Fitting an antibody to a polar site on a DinB family protein

A protein surface rich in glutamine, lysine and glutamate is already well served by water. A binder must replace the hydrogen bonds it displaces while finding enough nonpolar surface to pack against. The site considered here, formed by helices and loops of a DinB family protein from Acidobacteriota, mixes such polar groups with a few hydrophobic side chains. The binder is an antibody Fv.

Target: MKLLGTLLLLTCGVQAQTPDLKSASGYPRMVQKQVTAWIDAAADKMPEQQYAFKPDPGSRSFGQILGHIADANYLFCSTVLGETNPSPGIEKTKSAKSDLKTALRDAFTYCNRAYDTLTDAAAGETVKAFGQERNKLGSLWFNASHNLEHYGNLVVYMRIKGLVPPSTDPKPQ

Starting binder: VH: QVQLVQSGAEVKKPGASVKVSCETSGYTFTDYGISWVRQAPGHGLEWMGWISPDSGDTNYAQKLQGRVTMTTDTSTSTAYMELRSLRSDDTAVYYCARFDYVLSSLDYWGQGTLVTVSS VL: DIQMTQSPSSVSASVGDRVTITCRASQGIVTFLAWFQHKPGKAPKLLIYAASKLQSGVPSRFSGSGSGTDFTLTISSLQPEDFATYYCQQLDDTPNTFGQGTRLEIK

In silico complex, binder last:
């Protein structure tokens, strides 16, 4: 640190601000960062009373989709980290806009440890998910893909309500 | 077919409480919200609050925080609004109304309940 | 809280006239706006939802328009039964505030 007195930056415990898009572990990290930002913005834009909206009686409500996203992120990221899932059952227990926005933020922050600390050297290490052994990189890609699947659902819900989705309107907030 | 039937008129003294019931029929109670709206004599409509029967989530007008409680009983498809520490300016007709999440509006209303607060 | 301002406060008109009532929100509410008709001794009646969509069973002489902050209810040919007070309500955020009302009197 003193070697770089006025500069920066930093070493073993400190992650770069820009993900490495040329490594196998860096690319899914960038995808996760983008889609979680879209999900957070979607949760903010939807009015609270529309969290109960379902386009069809057999579908999840907008709020239930957000809880499902949070649960899945905790499940996959706790598995990759080798930890007990710290917050199961969000979809079944949270329904208010403020609670779900907090639960999403907390789940995504938890997942940041898994994505930010995965190295290419560790990417092939196995974890057990859904009764099968899977590599850590694959598990984090599946989680990011699942976030994208459900963000696609949120886009339709928002369009039905006359709202412009975050991915179409990149303006802040 | 869709009906919201409210309890009858009430006369209360200042400091008392009132609990108005709103019995619903003709639809799936937990698929819709319930809002409560009142109108004092000579005044416009005032939104009091909202409850989701499915989750139990509520939002109340800030002026009424700490004095109002909205609840539901899903086994009887009935919503309740309780207003405590009544004052004379709480004299009003109290309405329950169904919040349709697809319409984003209050599509069916109860008949209203007159609550008179006088000493 | 989102404030809803209606104009005019009252209007006198004759049967057959075109009547326009406006409603302004203190911030953007997209199209989360409803219009109600309220007659003494009766519950309010939903006329327009989502700013411009006509509720089932409401006569086609009623129409709504607008988005964002400025909204309009139009009665294209006033009928005797349209004597009432009209309210807008925003449904974008809680509290779901009402406008102060517009009293429509028939000359």
């Amino acid at each position: 640190m003193k070697l770089l007195g006025t500069l920066l930056l930093l070493t073993c415990g400190v992650q770069a601000q820009t993900p490495d898009l040329k490594s196998a572990s860096g690319y899914p990290r960038m995808v996760q960062k983008q889609v979680t930002a879209w999900i957070d913005a979607a949760a903010d834009k939807m009015p609270e009373q529309q969290y109960a909206f379902k386009p069809d009686p057999g579908s999840r409500s907008f709020g239930q989709i957000l809880g499902h996203i949070a649960d899945a992120n905790y499940l996959f990221c706790s598995t990759v980290l080798g930890e007990t899932n710290p917050s199961p059952g969000i979809e079944k227990t949270k329904s208010a806009k403020s609670d779900l926005k907090t639960a999403l933020r907390d789940a995504f922050t938890y997942c940041n440890r898994a994505y930010d600390t995965l190295t290419d050297a560790a990417a092939g290490e196995t974890v057990k998910a859904f009764g099968q052994e899977r590599n850590k990189l694959g598990s984090l890609w599946f989680n990011a893909s699942h976030n994208l699947e459900h963000y696609g659902n949120l886009v339709v819900y928002m369009r039905i309500k006359g709202l412009v989705p975050p991915s179409t309107d990149p303006k802040p907030q | 077919q869709v009906q919201l039937v409210q309890s009858g008129a009430e006369v209360k003294k200042p400091g008392a409480s009132v609990k108005v019931s709103c019995e619903t029929s003709g639809y799936t109670f937990t698929d819709y919200g319930i809002s409560w709206v009142r109108q004092a004599p000579g005044h416009g409509l005032e939104w009091m609050g909202w409850i989701s029967p499915d989750s139990g989530d509520t939002n109340y007008a800030q002026k009424l925080q700490g004095r109002v409680t909205m609840t539901t009983d899903t086994s009887t498809s009935t919503a309740y609004m309780e207003l405590r520490s009544l004052r004379s300016d709480d004299t009003a007709v109290y309405y329950c109304a169904r919040f349709d999440y697809v319409l984003s509006s209050l599509d069916y209303w109860g008949q209203g309940t007159l609550v008179t607060v006088s000493s | 809280d989102i404030q809803m301002t209606q104009s005019p406060s009252s209007v006198s008109a004759s049967v057959g006239d075109r009547v326009t009532i406006t409603c302004r929100a203190s911030q953007g509410i997209v199209t989360f706006l409803a219009w109600f008709q309220h007659k003494p001794g009766k519950a309010p009646k939903l006329l327009i939802y989502a700013a411009s969509k006509l509720q089932s069973g409401v006569p086609s002489r009623f129409s709504g328009s607008g988005s964002g902050t400025d909204f309009t209810l139009t009665i294209s040919s006033l009928q005797p039964e349209d004597f009432a007070t009209y309210y807008c309500q925003q449904l974008d955020d809680t509290p779901n505030t009402f406008g102060q009302g517009t009293r429509l009197e028939i000359k």

All structures and binding outcomes here come from computational prediction, and none has been measured. The prefixes H: and L: mark the binder's heavy and light chains, each numbered sequentially, and unprefixed residues belong to the target. Each variant is built on, and compared with, the best design so far, called the incumbent.

In the starting model, H:W50, H:F99, H:Y101 and L:T94 pack against Q49, which hydrogen bonds to L:N96. In CDR-H3, the backbones of H:Y101 and H:V102 bond to K161, and H:S104 bonds to Q50 and K161. To either side, H:D57 meets S95 and A96, while L:V30 and L:F32 rest on L163.

The binder with H:Y101I/L:F32W should bind the target far less avidly than the incumbent. Originally, H:Y101 lies against Q49 and A52, and L:F32 of CDR-L1 against P47, Q50 and L163. Isoleucine replaces a flat ring with a branched chain, and tryptophan needs more room than phenylalanine. Either could spoil the fit, but the variant cannot be placed reliably enough to tell.

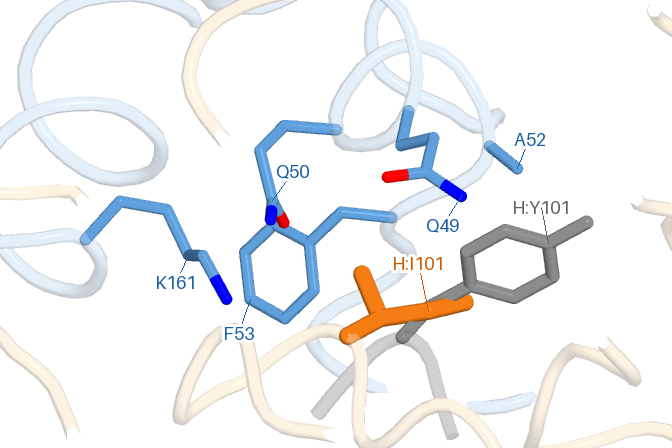
H:Y101I is shown near Q49, Q50, A52, F53 and K161, with the old side chain gray, the new one orange and target residues blue. Dashes in these pictures mark polar contacts in a single prediction; a bond that most other predictions lack is treated as absent in the text.

When H:Y101M/L:D92L is put into the binder, predicted affinity falls steeply. The tyrosine ring gives way to a flexible chain, and a CDR-L3 aspartate that only grazes P47 becomes hydrophobic. Again the modelled complex is too uncertain to read. Both variants so far remove H:Y101, which suggests, without proving, that its ring matters.

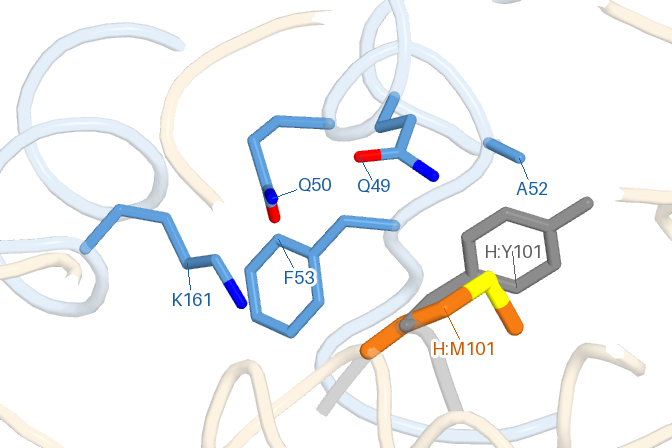
H:Y101M is shown with Q49, Q50, A52, F53 and K161.

Against the target, the H:S104N/L:D92T form is predicted to perform worse than the incumbent. Threonine at L:92 brushes P47 much as aspartate does. Asparagine at H:104 bonds to Q50 and packs against it, but loses the serine's hydrogen bond to K161. That loss is the likelier cause, since a small hydroxyl can link neighbors that a longer amide may be poorly placed to reach.

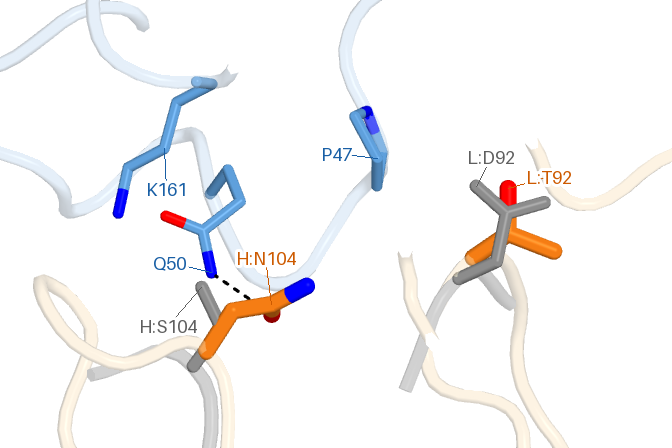
H:S104N and L:D92T are shown with P47, Q50 and K161.

If L:T31R/L:Q55A goes ahead, the incumbent is expected to be outperformed as a binder. L:T31 in CDR-L1 has no lasting contact, whereas arginine reaches just far enough to skim I160, K161 and G162. Position L:55 in CDR-L2 makes no stable contact in either form, and H:D57 loses its packing on A96. These small shifts do not clearly explain the gain or assign it to either mutation. Both are carried forward.

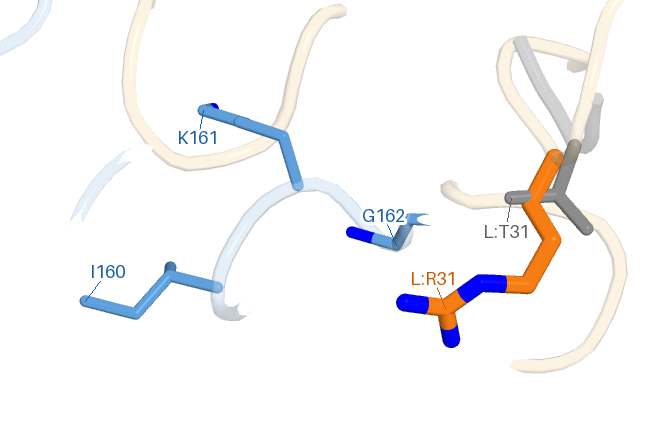
L:T31R is shown with I160, K161 and G162.

The binder is next altered by H:F99W/L:L91Y, and its predicted grip is greatly loosened. In the incumbent, H:F99 of CDR-H3 packs against Q49 and L:L91 of CDR-L3 lightly touches it. Enlarging both may crowd the space around this glutamine, although no dependable structure emerges to confirm that.

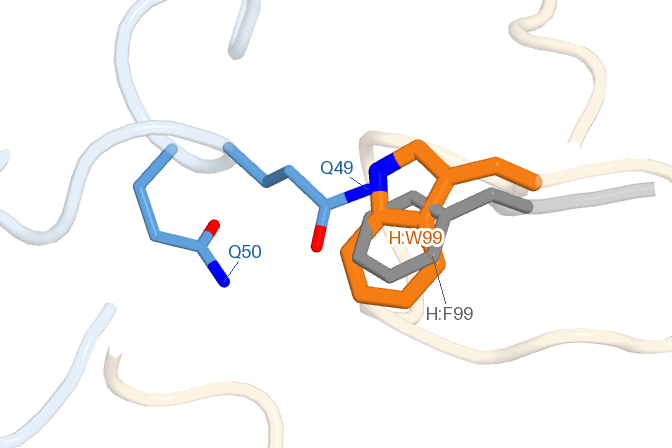
H:F99W is shown with Q49 and Q50.

For the H:F99G/L:N96R variant, computed affinity declines sharply. Glycine removes the ring beside Q49, and arginine replaces the short CDR-L3 amide that hydrogen bonds to it with a long, charged chain. The new contacts are unresolved, but a glutamine deprived of both cover and a well-placed polar partner would plausibly be harder to bury.

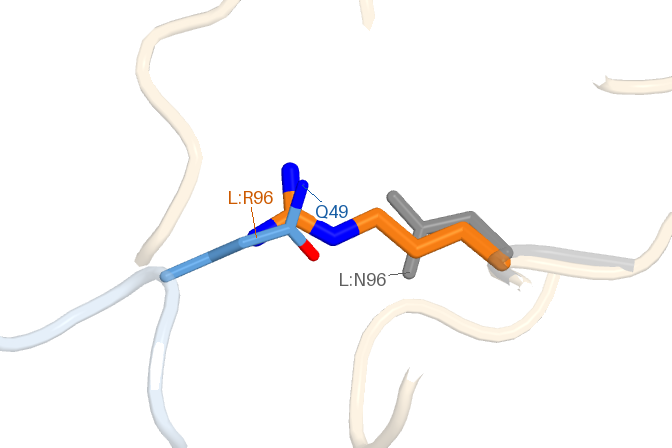
L:N96R is shown with Q49, the variant being superimposed on the earlier design's pose.

The binder with L:V30T/L:T94N should bind much more weakly than the incumbent. L:V30 now packs on G162 and L163, and L:T94 on Q49. Each mutation trades away a methyl group and adds polarity, which may suit these packing roles poorly. With no trustworthy placement of the variant, this remains an inference.

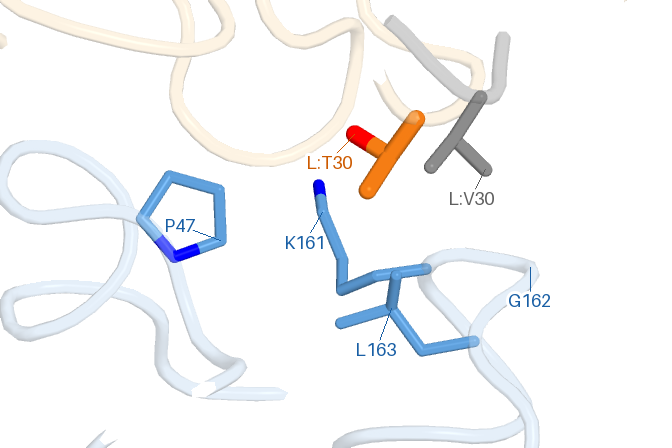
L:V30T is shown with P47, K161, G162 and L163.

When H:N59Q/H:F99W is introduced, predicted affinity drops a long way. In CDR-H2, the longer glutamine turns a glancing contact with E48 into packing and a hydrogen bond. Tryptophan still lies against Q49 and adds a bond to its backbone. These contacts look favorable and do not explain the result. H:F99W appears in both this variant and an earlier weak one, so its bulk is suspect, though it is never tested alone.

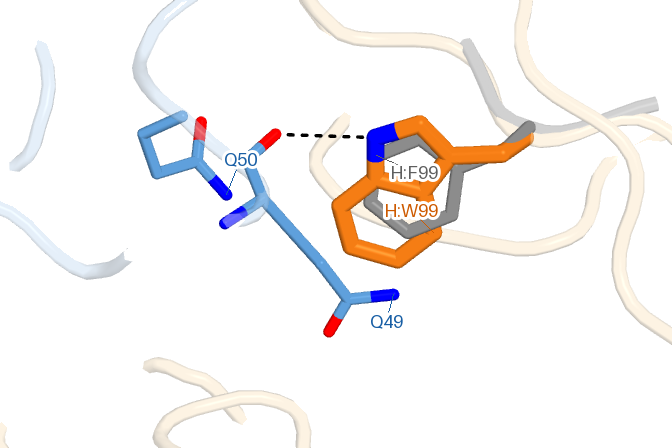
H:F99W is shown beside Q49 and Q50.

Against the target, the L:D92Y form is predicted to perform better than the incumbent. Where aspartate only skirts P47, tyrosine packs against it. Aromatic faces pair well with proline rings, which probably accounts for the improvement. Because this mutation is made alone, it earns the credit, and it joins the incumbent.

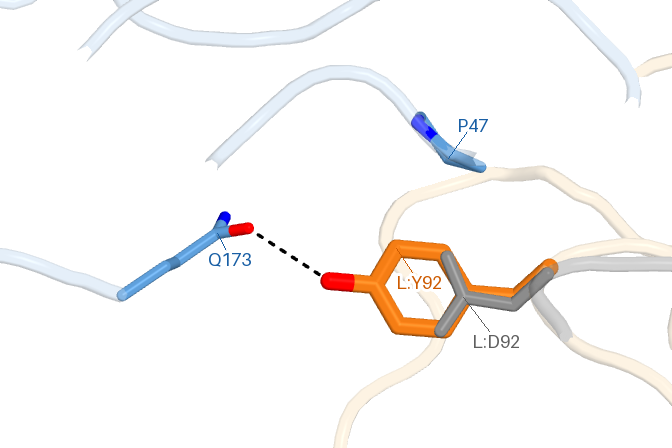
L:D92Y is shown with P47 and Q173.

If H:D57A/L:F32P goes ahead, the incumbent is expected to remain by far the better binder. Alanine gives up the CDR-H2 hydrogen bond to S95 and lies against E48 instead. Proline keeps none of the phenylalanine's packing on P47, Q50 and K161. Elsewhere, L:V30 leaves L163 and L:Y92 leaves P47, while H:W50 meets E48 and H:S55 meets S95. The binder appears to shift toward its heavy-chain side, with new contacts that fail to repay the losses.

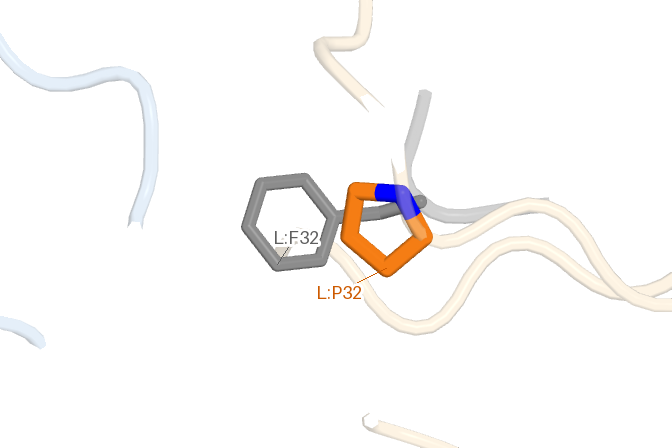
L:F32P is shown with the old binder superimposed on the new pose, and no target residue lies close enough to be drawn.

The binder is then altered by H:S52N/H:D57N, and its modelled grip is tightened. Within CDR-H2, H:N52 lightly touches A52, where serine has no persistent contact. H:N57 preserves the hydrogen bond to S95 and packs on A96, although L:V30 loses L163. A neutral amide may be cheaper to bury than a carboxylate, but the contributions of the two mutations are not separated. Both pass into the incumbent.

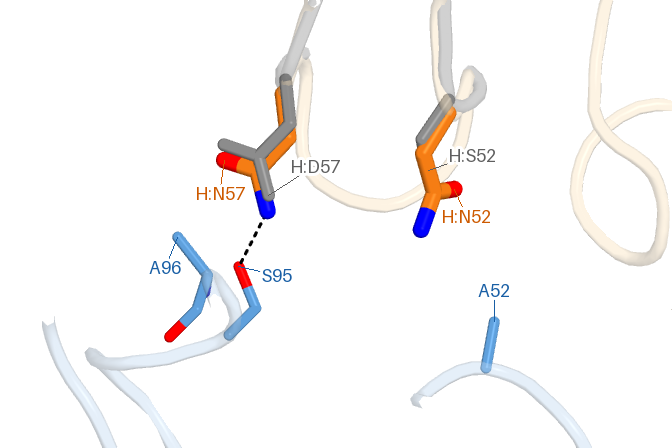
H:D57N and H:S52N are shown with A52, S95 and A96.

For the H:F99Q/H:Y101L variant, predicted affinity declines markedly. Glutamine at H:99 offers Q49 a hydrogen bond in place of ring packing. H:Y101, which by now packs on A52 and F53 and bonds through its backbone to K161, becomes a leucine with only fleeting contacts. H:S104 also loses its bond to K161. The rings therefore seem to help position CDR-H3, a role that the new polar contact does not replace.

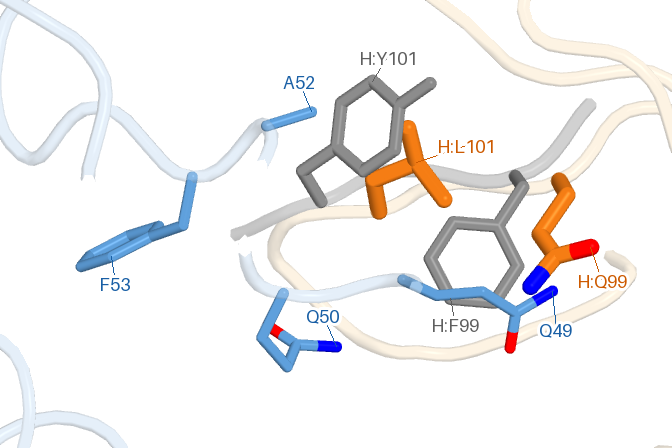
H:Y101L and H:F99Q are shown with Q49, Q50, A52 and F53.

The binder with H:N57D/L:Y92K should bind about as avidly as the incumbent, which is retained. Aspartate keeps the contacts with S95 and A96 and adds a bond to the A96 backbone, while lysine only brushes P47. A gain at one site may offset a loss at the other, or both effects may be small. The result cautions against crediting the earlier improvement to charge removal at H:57, and shows that L:Y92 is dispensable in this combination.

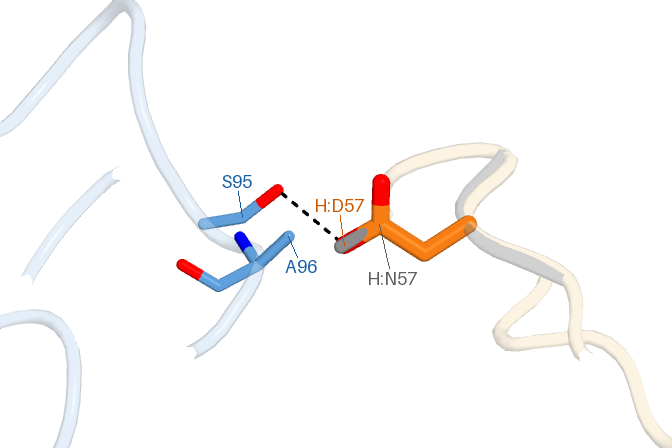
H:N57D is shown with S95 and A96.

When H:Y101F/H:S104H is put into the binder, computed affinity falls heavily. Phenylalanine keeps the backbone bond to K161 and gains one to Q50, but packs on Q49 and A52 rather than A52 and F53. Histidine, like asparagine before it, engages Q50 and loses K161. That repeated loss points to H:104, although the missing tyrosine hydroxyl may also contribute.

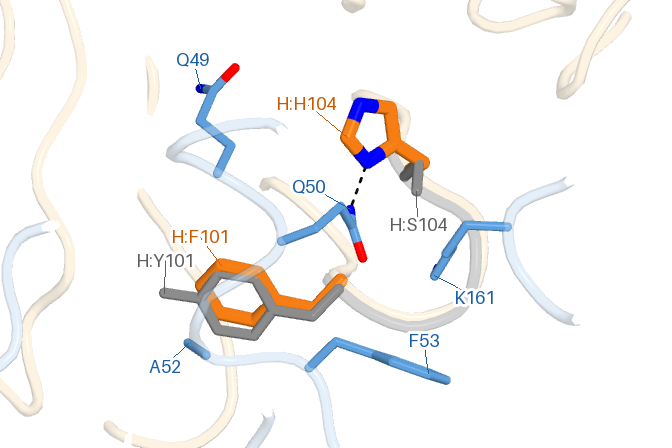
H:Y101F and H:S104H are shown with Q49, Q50, A52, F53 and K161.

The best design overall carries H:S52N/H:D57N/L:T31R/L:Q55A/L:D92Y. It is predicted to bind far better than the starting antibody, and its interface is modelled with confidence.

Final binder: VH: QVQLVQSGAEVKKPGASVKVSCETSGYTFTDYGISWVRQAPGHGLEWMGWINPDSGNTNYAQKLQGRVTMTTDTSTSTAYMELRSLRSDDTAVYYCARFDYVLSSLDYWGQGTLVTVSS VL: DIQMTQSPSSVSASVGDRVTITCRASQGIVRFLAWFQHKPGKAPKLLIYAASKLASGVPSRFSGSGSGTDFTLTISSLQPEDFATYYCQQLYDTPNTFGQGTRLEIK

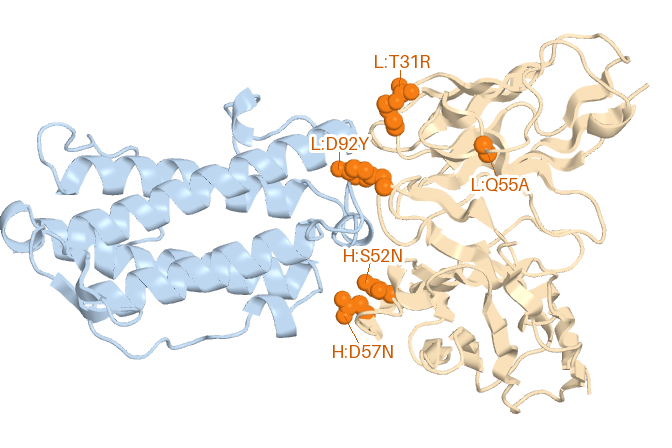
The final complex is shown with the target pale blue, the binder pale orange and side chains that differ from the start as orange spheres.

The predictions favor a binder that encloses Q49 with the aromatic rings of H:W50 and H:F99, the compact L:T94 and a hydrogen-bonding amide at L:96. They also favor holding K161 through the CDR-H3 backbone, with H:Y101 on A52 and F53, H:V102 on F53, and a small serine at H:104 linking Q50 to K161. On the light-chain side, the preferred groups are valine at L:30 against G162, phenylalanine at L:32 across P47, Q50 and K161, and a tyrosine ring at L:92 on P47. Near S95, either asparagine or aspartate at H:57 supplies a hydrogen bond.

The changes to avoid are resizing the side chains around Q49, replacing H:Y101 or L:F32, enlarging H:104, and making L:30 and L:94 more polar, bearing in mind that these warnings come from paired mutations. The predicted gains lie at the rim of the site, with the side chains closest around Q49 and the CDR-H3 loop left intact.